# Shaping a nanobody against a bacterial carrier domain

A serine at the start of a helix, flanked by an aspartate and a methionine, is the landmark of this site on a bacterial carrier domain-containing protein. Hydrophobic side chains and acidic loops lie around it.

The target sequence: MSTLEHIKALLDSALGLNGRAQHFDRSTPLLGGVPELDSMAVVSLINEMEEQFDIVIDDDDVSAETFETVGALVDFVEHKNGA

The starting binder, a nanobody: EVQLVESGGGLVQPGGSLRLSCAASGFSSIRSSFIHWVRRAPGKGEELVARILVFLGITYYADSVKGRFTISADISKNTAYLQMNSLRVEDTAVYYCARQSLRAVTGPFNLGGAHWGQGTLVTVSS

Modelled complex:
């Protein structure tokens, strides 16, 4: 399963989208585009990314750019795994 | 050490405005933090008034203040603000700011692990 497909499944579960994330692609806006992405959802999403991808996310690793699009989130995870 | 200092409280008439400040000092940034404003009125427990996840600008407001209060933050000044408009007598309280790291959060109303300021008194009286 690609990182994109994993991220889409994770977004469904973390945000309660009931399958809506299956139609997402790299250009899909997250912050400002998915109303379920509130401040608690961001916390849950970070925790689930650490668990699902077995990575460490420090407070300074994330930015508003990280959450702009699905593609930005995928790139962030792939960068953490390649580091 | 991180210290939070609230300011801007005082006496104001109903319908008036105040702007509270919460200045963080020390070497930590508020960027990856929740900043909360919590108030405590006589005879009541603590009420979460507003919250901001600073680096994303995502806010929450209690129904009692929605439309009247605005939380904001200035990362460069390491300071959060609460703009309080259309003040009412029932807004009278000691207002505290609290900083909670992103990773300390366990629930939307659980402020465990937060650092608290000393509070600033807001009195709304005719």
């Amino acid at each position: 399963m690609s990182t994109l497909e994993h991220i889409k499944a994770l977004l469904d579960s973390a945000l309660g989208l009931n399958g809506r994330a299956q139609h997402f692609d790299r250009s899909t806006p997250l912050l400002g585009g998915v109303p379920e992405l509130d401040s608690m959802a961001v916390v849950s999403l970070i925790n689930e990314m650490e668990e699902q991808f077995d990575i460490v996310i420090d407070d300074d690793d994330v930015s508003a750019e990280t959450f702009e699009t699905v593609g930005a989130l995928v790139d962030f995870v792939e960068h953490k795994n390649g580091a | 050490e991180v210290q939070l200092v609230e300011s801007g409280g005082g006496l104001v008439q109903p319908g008036g405005s105040l702007r509270l400040s919460c200045a963080a000092s020390g070497f930590s940034s508020i960027r990856s933090s929740f900043i909360h404003w919590v108030r405590r009125a006589p005879g009541k427990g603590e009420e979460l008034v507003a919250r901001i996840l600073v680096f994303l600008g995502i806010t929450y407001y209690a129904d009692s203040v929605k439309g009247r209060f605005t939380i904001s933050a200035d990362i460069s000044k390491n300071t959060a603000y609460l703009q309080m408009n259309s003040l009412r007598v029932e807004d009278t309280a000691v207002y505290y700011c609290a900083r909670q790291s992103l990773r300390a959060v366990t629930g939307p109303f659980n402020l465990g692990g937060a650092h608290w300021g000393q509070g600033t008194l807001v009195t709304v009286s005719s």

That serine is the target's S39. Numbering runs sequentially along each chain rather than by an antibody scheme, and every change is in the binder's recognition loops, CDR1 to CDR3. All structures and binding effects here are computed; none is measured. Each design is built on, and compared with, the best so far, called the baseline.

## CDR2 and the patch around the serine

Q: How does I58→N change predicted binding?

A: It erodes it, and the baseline stays. The binder's I58 rests against target L31, D38 and S39, whereas the asparagine design cannot be placed reliably. A small polar amide is probably a poor cover for this partly hydrophobic patch.

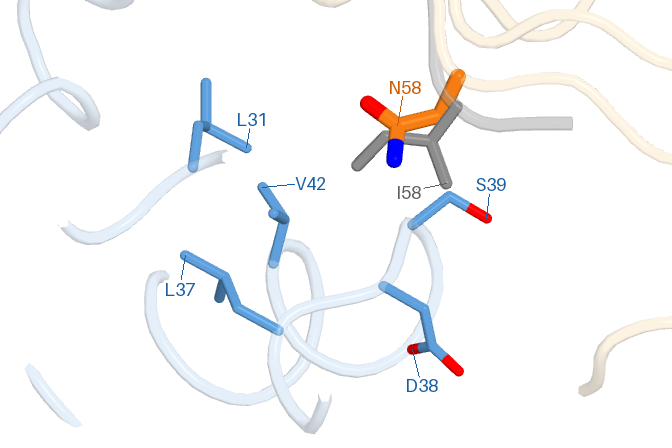
I58→N near target L31, L37, D38, S39 and V42, with the old side chain gray, the new one orange and target residues blue. Each close-up shows one of several predicted models, with close polar atoms joined by dashes; the text counts only contacts that most of the models share.

Q: Is I58→F predicted to be better, worse or a tie?

A: Better, and it becomes the baseline. The ring keeps isoleucine's partners and also reaches target L37, plausibly burying more nonpolar surface. Elsewhere, binder F55 meets target A64, and binder S101 gains a hydrogen bond to target D59.

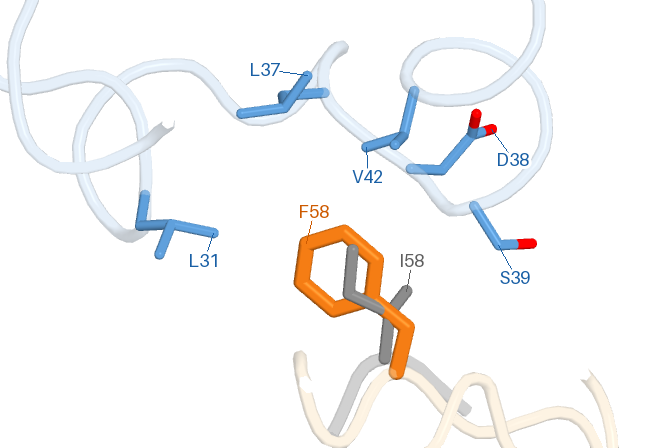
I58→F beside target L31, L37, D38 and S39.

Q: What verdict would you give F55→N with F58→L?

A: Unfavourable; predicted binding falls, and neither change is kept. Binder F55 lies across target V62, S63, A64 and F67, while asparagine offers only a hydrogen bond to the V62 backbone. Leucine at 58 falls short of target L37. Both changes give up packing, so either could be responsible.

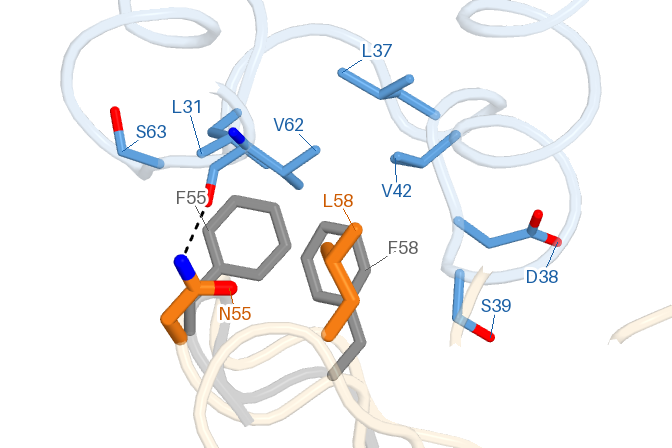
F55→N and F58→L with target L31, L37, S39, V62 and S63.

## CDR3 and CDR1, along the helix and acidic rim

Q: What does L102→Y do to modelled binding?

A: It weakens it, so leucine stays. Tyrosine still touches target V43 and I46 and adds a hydrogen bond to target D59. However, binder L53 and F55 lose target S39 and S63, respectively. The larger ring may shift the interface at a cost the new bond cannot repay.

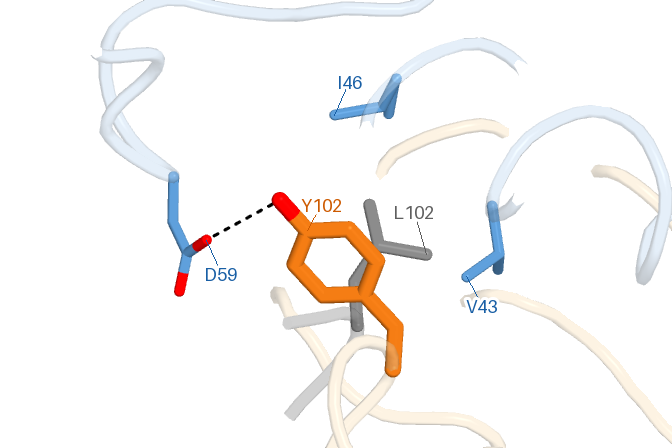
L102→Y beside target V43, I46 and D59.

Q: Better, worse or tied: where does R31→A with L102→I land?

A: Better in the prediction, and both changes enter the baseline. Alanine gives up arginine's salt bridge to target D60 and its hydrogen bonds to the backbone of target D59 and V62. Isoleucine, like leucine, sits against target V43 and I46. These contacts do not explain the gain, and neither change can claim it alone.

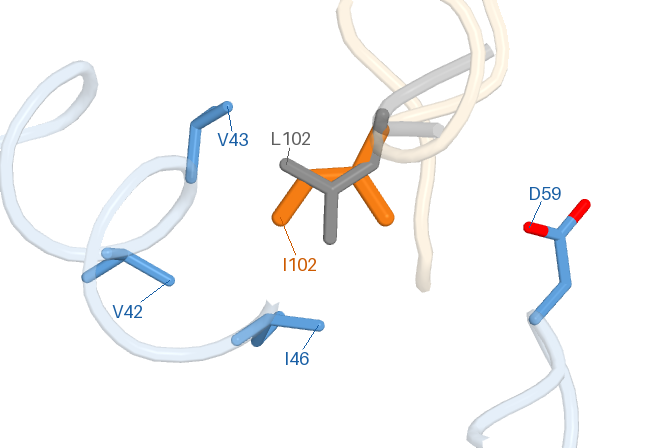
L102→I among target V42, V43, I46 and D59.

Q: How would you judge A31→R with P108→R?

A: Strongly unfavourable; predicted binding drops sharply, and the pair is discarded. The restored arginine only grazes target D59, D60 and V62. Arginine at 108 meets target M40 as proline does, but binder I102 and R103 both lose target I46. Removing a rigid proline may unsettle CDR3, although that change is not tested alone.

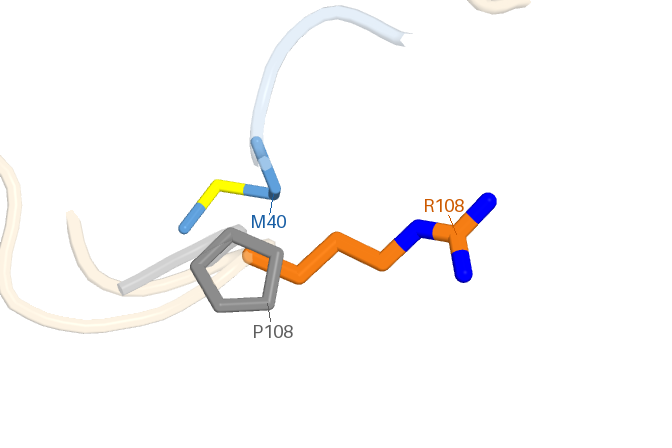
P108→R next to target M40.

Q: How does S28→T affect predicted binding?

A: It leaves it about as it is, and the baseline keeps serine. Neither side chain holds a lasting contact with the target in this comparison, so the extra methyl group seems to matter little.

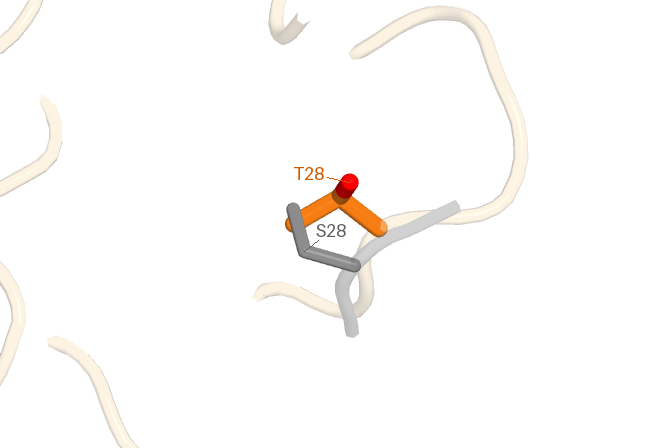
S28→T, with no target residue close enough to draw.

## The CDR2 face and the CDR3 arginine

Q: Would you tag F58→W as better, worse or a tie?

A: Far worse in the prediction, so phenylalanine stays. Tryptophan keeps target L31, L37, D38 and S39 and adds V42. Meanwhile, binder L53 loses target V42, and binder L56 loses target F67. The bulkier ring probably displaces its neighbours: touching more of the target need not mean fitting it better.

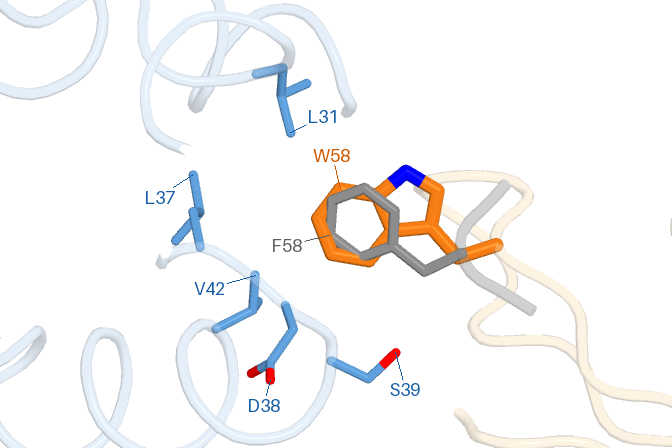
F58→W among target L31, L37, D38, S39 and V42.

Q: What is your verdict on L53→W with F55→P?

A: Very unfavourable; expected binding falls steeply, and both are dropped. In the baseline, binder L53 touches target S39 and V42, while binder F55 covers target V62, S63 and F67. The new design has no trustworthy bound arrangement. Crowding by tryptophan and a loop bent by proline are both possible, but remain guesses.

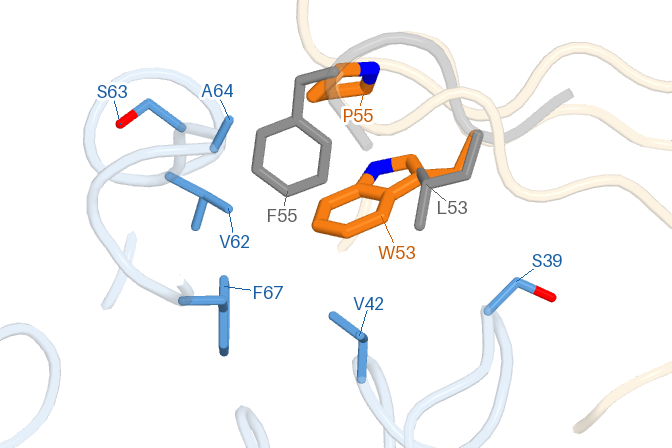
L53→W and F55→P near target S39, V42, V62, S63 and F67.

Q: What happens to predicted binding with F55→L and R103→E?

A: It erodes severely, and the baseline stands. Binder R103 lies against target I46, forms a salt bridge with E50, and hydrogen-bonds to N47 and the I57 backbone. Glutamate would likely repel target E50, while leucine removes the ring beside target F67. No reliable complex emerges, and the two effects cannot be separated.

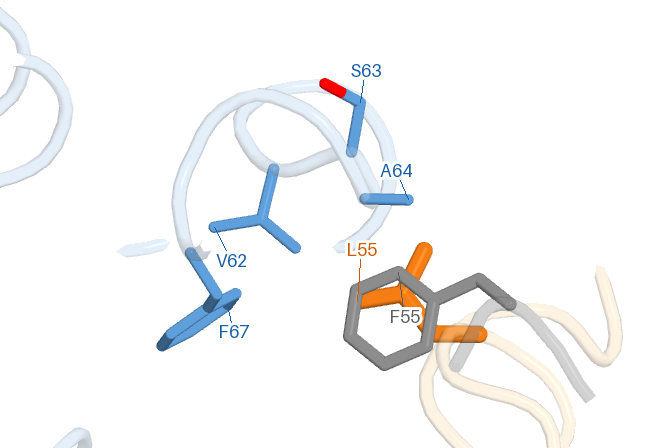
F55→L near target V62, S63, A64 and F67.

Q: Does F58→I with R103→K come out better, worse or level?

A: Much worse as modelled, and neither is carried forward. Isoleucine loses target L31 and L37. Lysine retains the links to target E50 and the I57 backbone, but loses N47 and I46. Its charge apparently reproduces only part of what arginine's broad guanidinium group does, though the lost ring at 58 may also account for the decline.

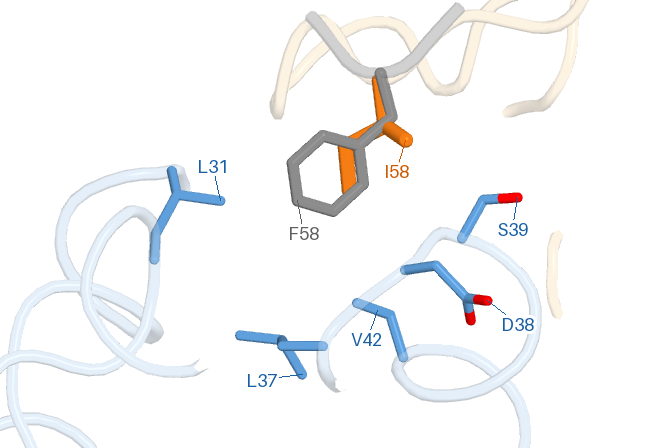
F58→I beside target L31, L37, D38 and S39.

Q: What verdict does L56→A earn?

A: Favourable; predicted binding rises, and alanine joins the baseline. Leucine touches target L31, V42, A64 and F67, whereas alanine merely brushes L31. Yet binder F55 now reaches target L31 and V42, and binder S32 meets target V62. Trimming one side chain seems to let the neighbouring ring settle into the hydrophobic patch.

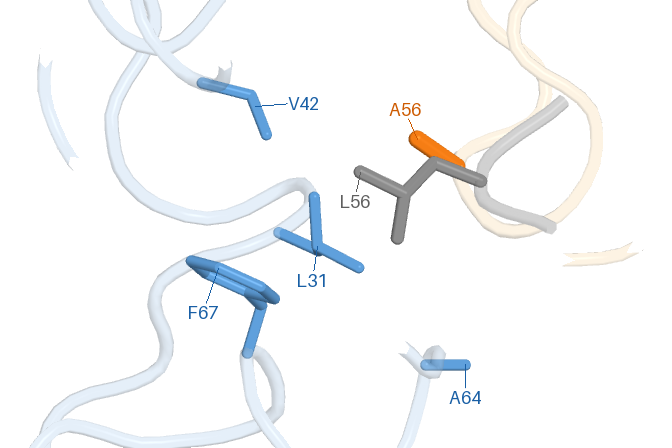
L56→A with target L31, V42, A64 and F67.

## Around the target's I46, D59 and D60

Q: How does I102→M alter computed binding?

A: It lowers it, so isoleucine stays. Methionine keeps target I46 but trades V43 for V62, and binder V105 also loses target V43. A long, flexible chain may sit less snugly on this helix than a compact, branched one.

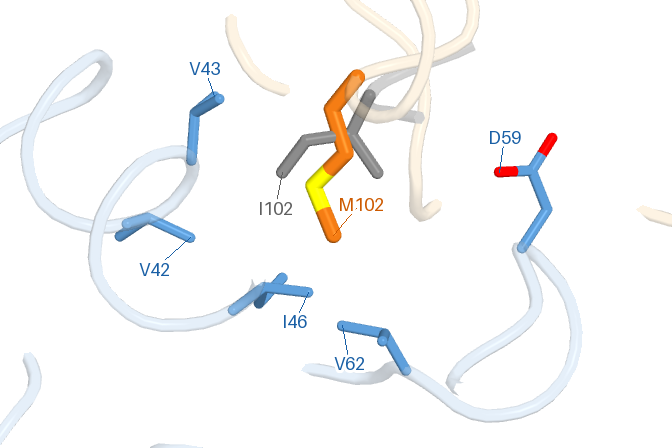
I102→M among target V43, I46 and V62.

Q: Which tag fits S28→G: better, worse or tie?

A: A predicted tie, leaving the baseline unchanged. In the current baseline, binder S28 makes a hydrogen bond to target D60, which disappears with glycine. That bond appears to contribute little, perhaps because water can replace it.

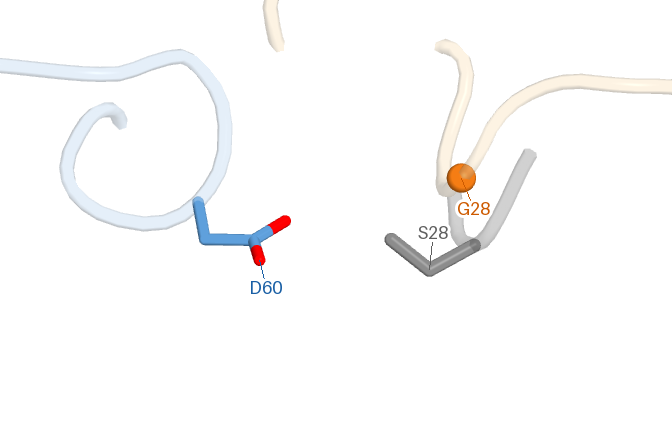
S28→G near target D60.

Q: How would you rate S101→L?

A: Unfavourable; modelled binding declines, and serine is retained. Leucine touches target D59, but its side chain cannot donate serine's hydrogen bond. Binder R99 loses its salt bridge to that aspartate, while binder R103 forms one and leaves target I46 and N47. The small hydroxyl likely helps organise this polar network.

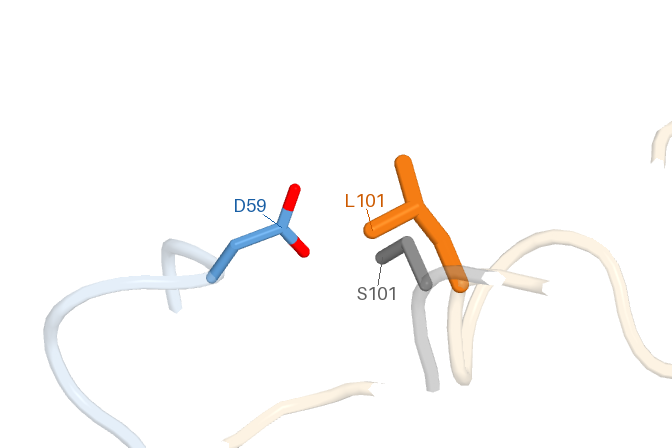
S101→L beside target D59.

Q: What effect does I102→T have on predicted binding?

A: It reduces it, and the change is set aside. Threonine branches like isoleucine but is shorter and polar, and it only skims target V43 and I46. Branching alone seems insufficient without enough hydrocarbon to cover them.

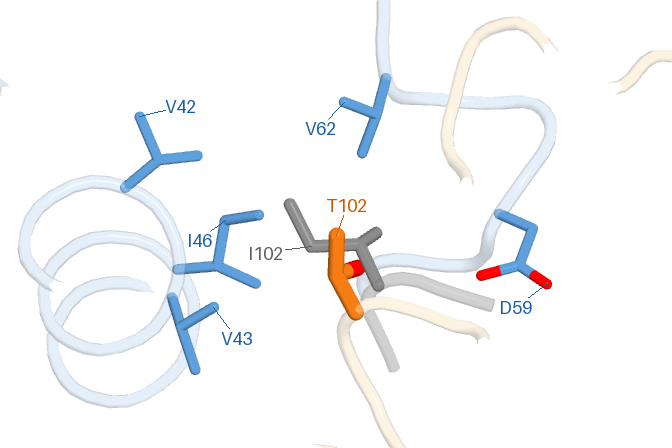
I102→T near target V42, V43 and I46.

## The aromatic pair beside the serine

Q: Is F34→E with F58→R better, worse or a tie?

A: Far worse by prediction, so both phenylalanines stay. Binder F34 leans on target S39 and V43, and binder F58 on target L31, L37, D38 and S39. The charged design yields no dependable placement. Burying charges against nonpolar surface is probably costly, but each change's share is unknown.

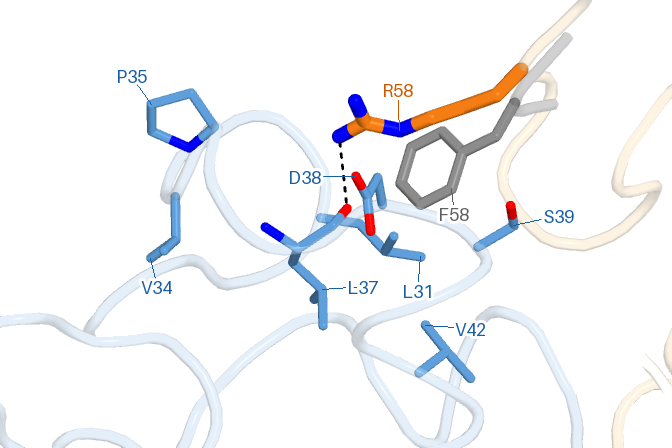
F58→R near target L31, L37, D38, S39 and V42.

## The whole interface

The best design overall: EVQLVESGGGLVQPGGSLRLSCAASGFSSIASSFIHWVRRAPGKGEELVARILVFAGFTYYADSVKGRFTISADISKNTAYLQMNSLRVEDTAVYYCARQSIRAVTGPFNLGGAHWGQGTLVTVSS

It carries R31→A, L56→A, I58→F and L102→I. Its predicted binding is far better than that of the starting design, with moderate confidence in the modelled interface.

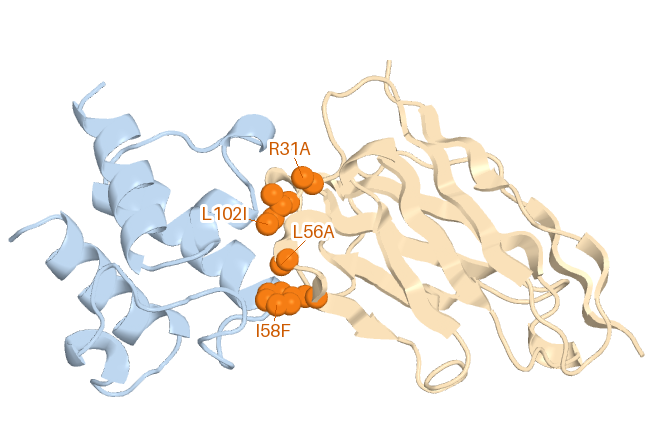
The final complex, with the target pale blue, the binder pale orange and side chains that differ from the start as orange spheres.

The predictions favour a hydrophobic centre of carefully matched size. At binder position 58, phenylalanine suits the patch around target L37 and S39 better than isoleucine or tryptophan. A small alanine at 56 appears to give binder F55 room to spread from target L31 to F67. At 102, a branched hydrophobic side chain such as isoleucine suits target V43 and I46.

On the acidic rim, they favour a small hydrogen-bond donor at binder position 101, facing target D59, and arginine at 103, facing target N47 and E50. Binder F34, F55, R103 and P108 look worth keeping, along with L53, although each is replaced only in a paired change. Position 28 tolerates both small substitutes tried.

The predictions argue against asparagine or excess bulk at 58, tyrosine, methionine or threonine at 102, and leucine at 101. More tentatively, they also disfavour charges in place of the binder's aromatic rings and an acid facing target E50.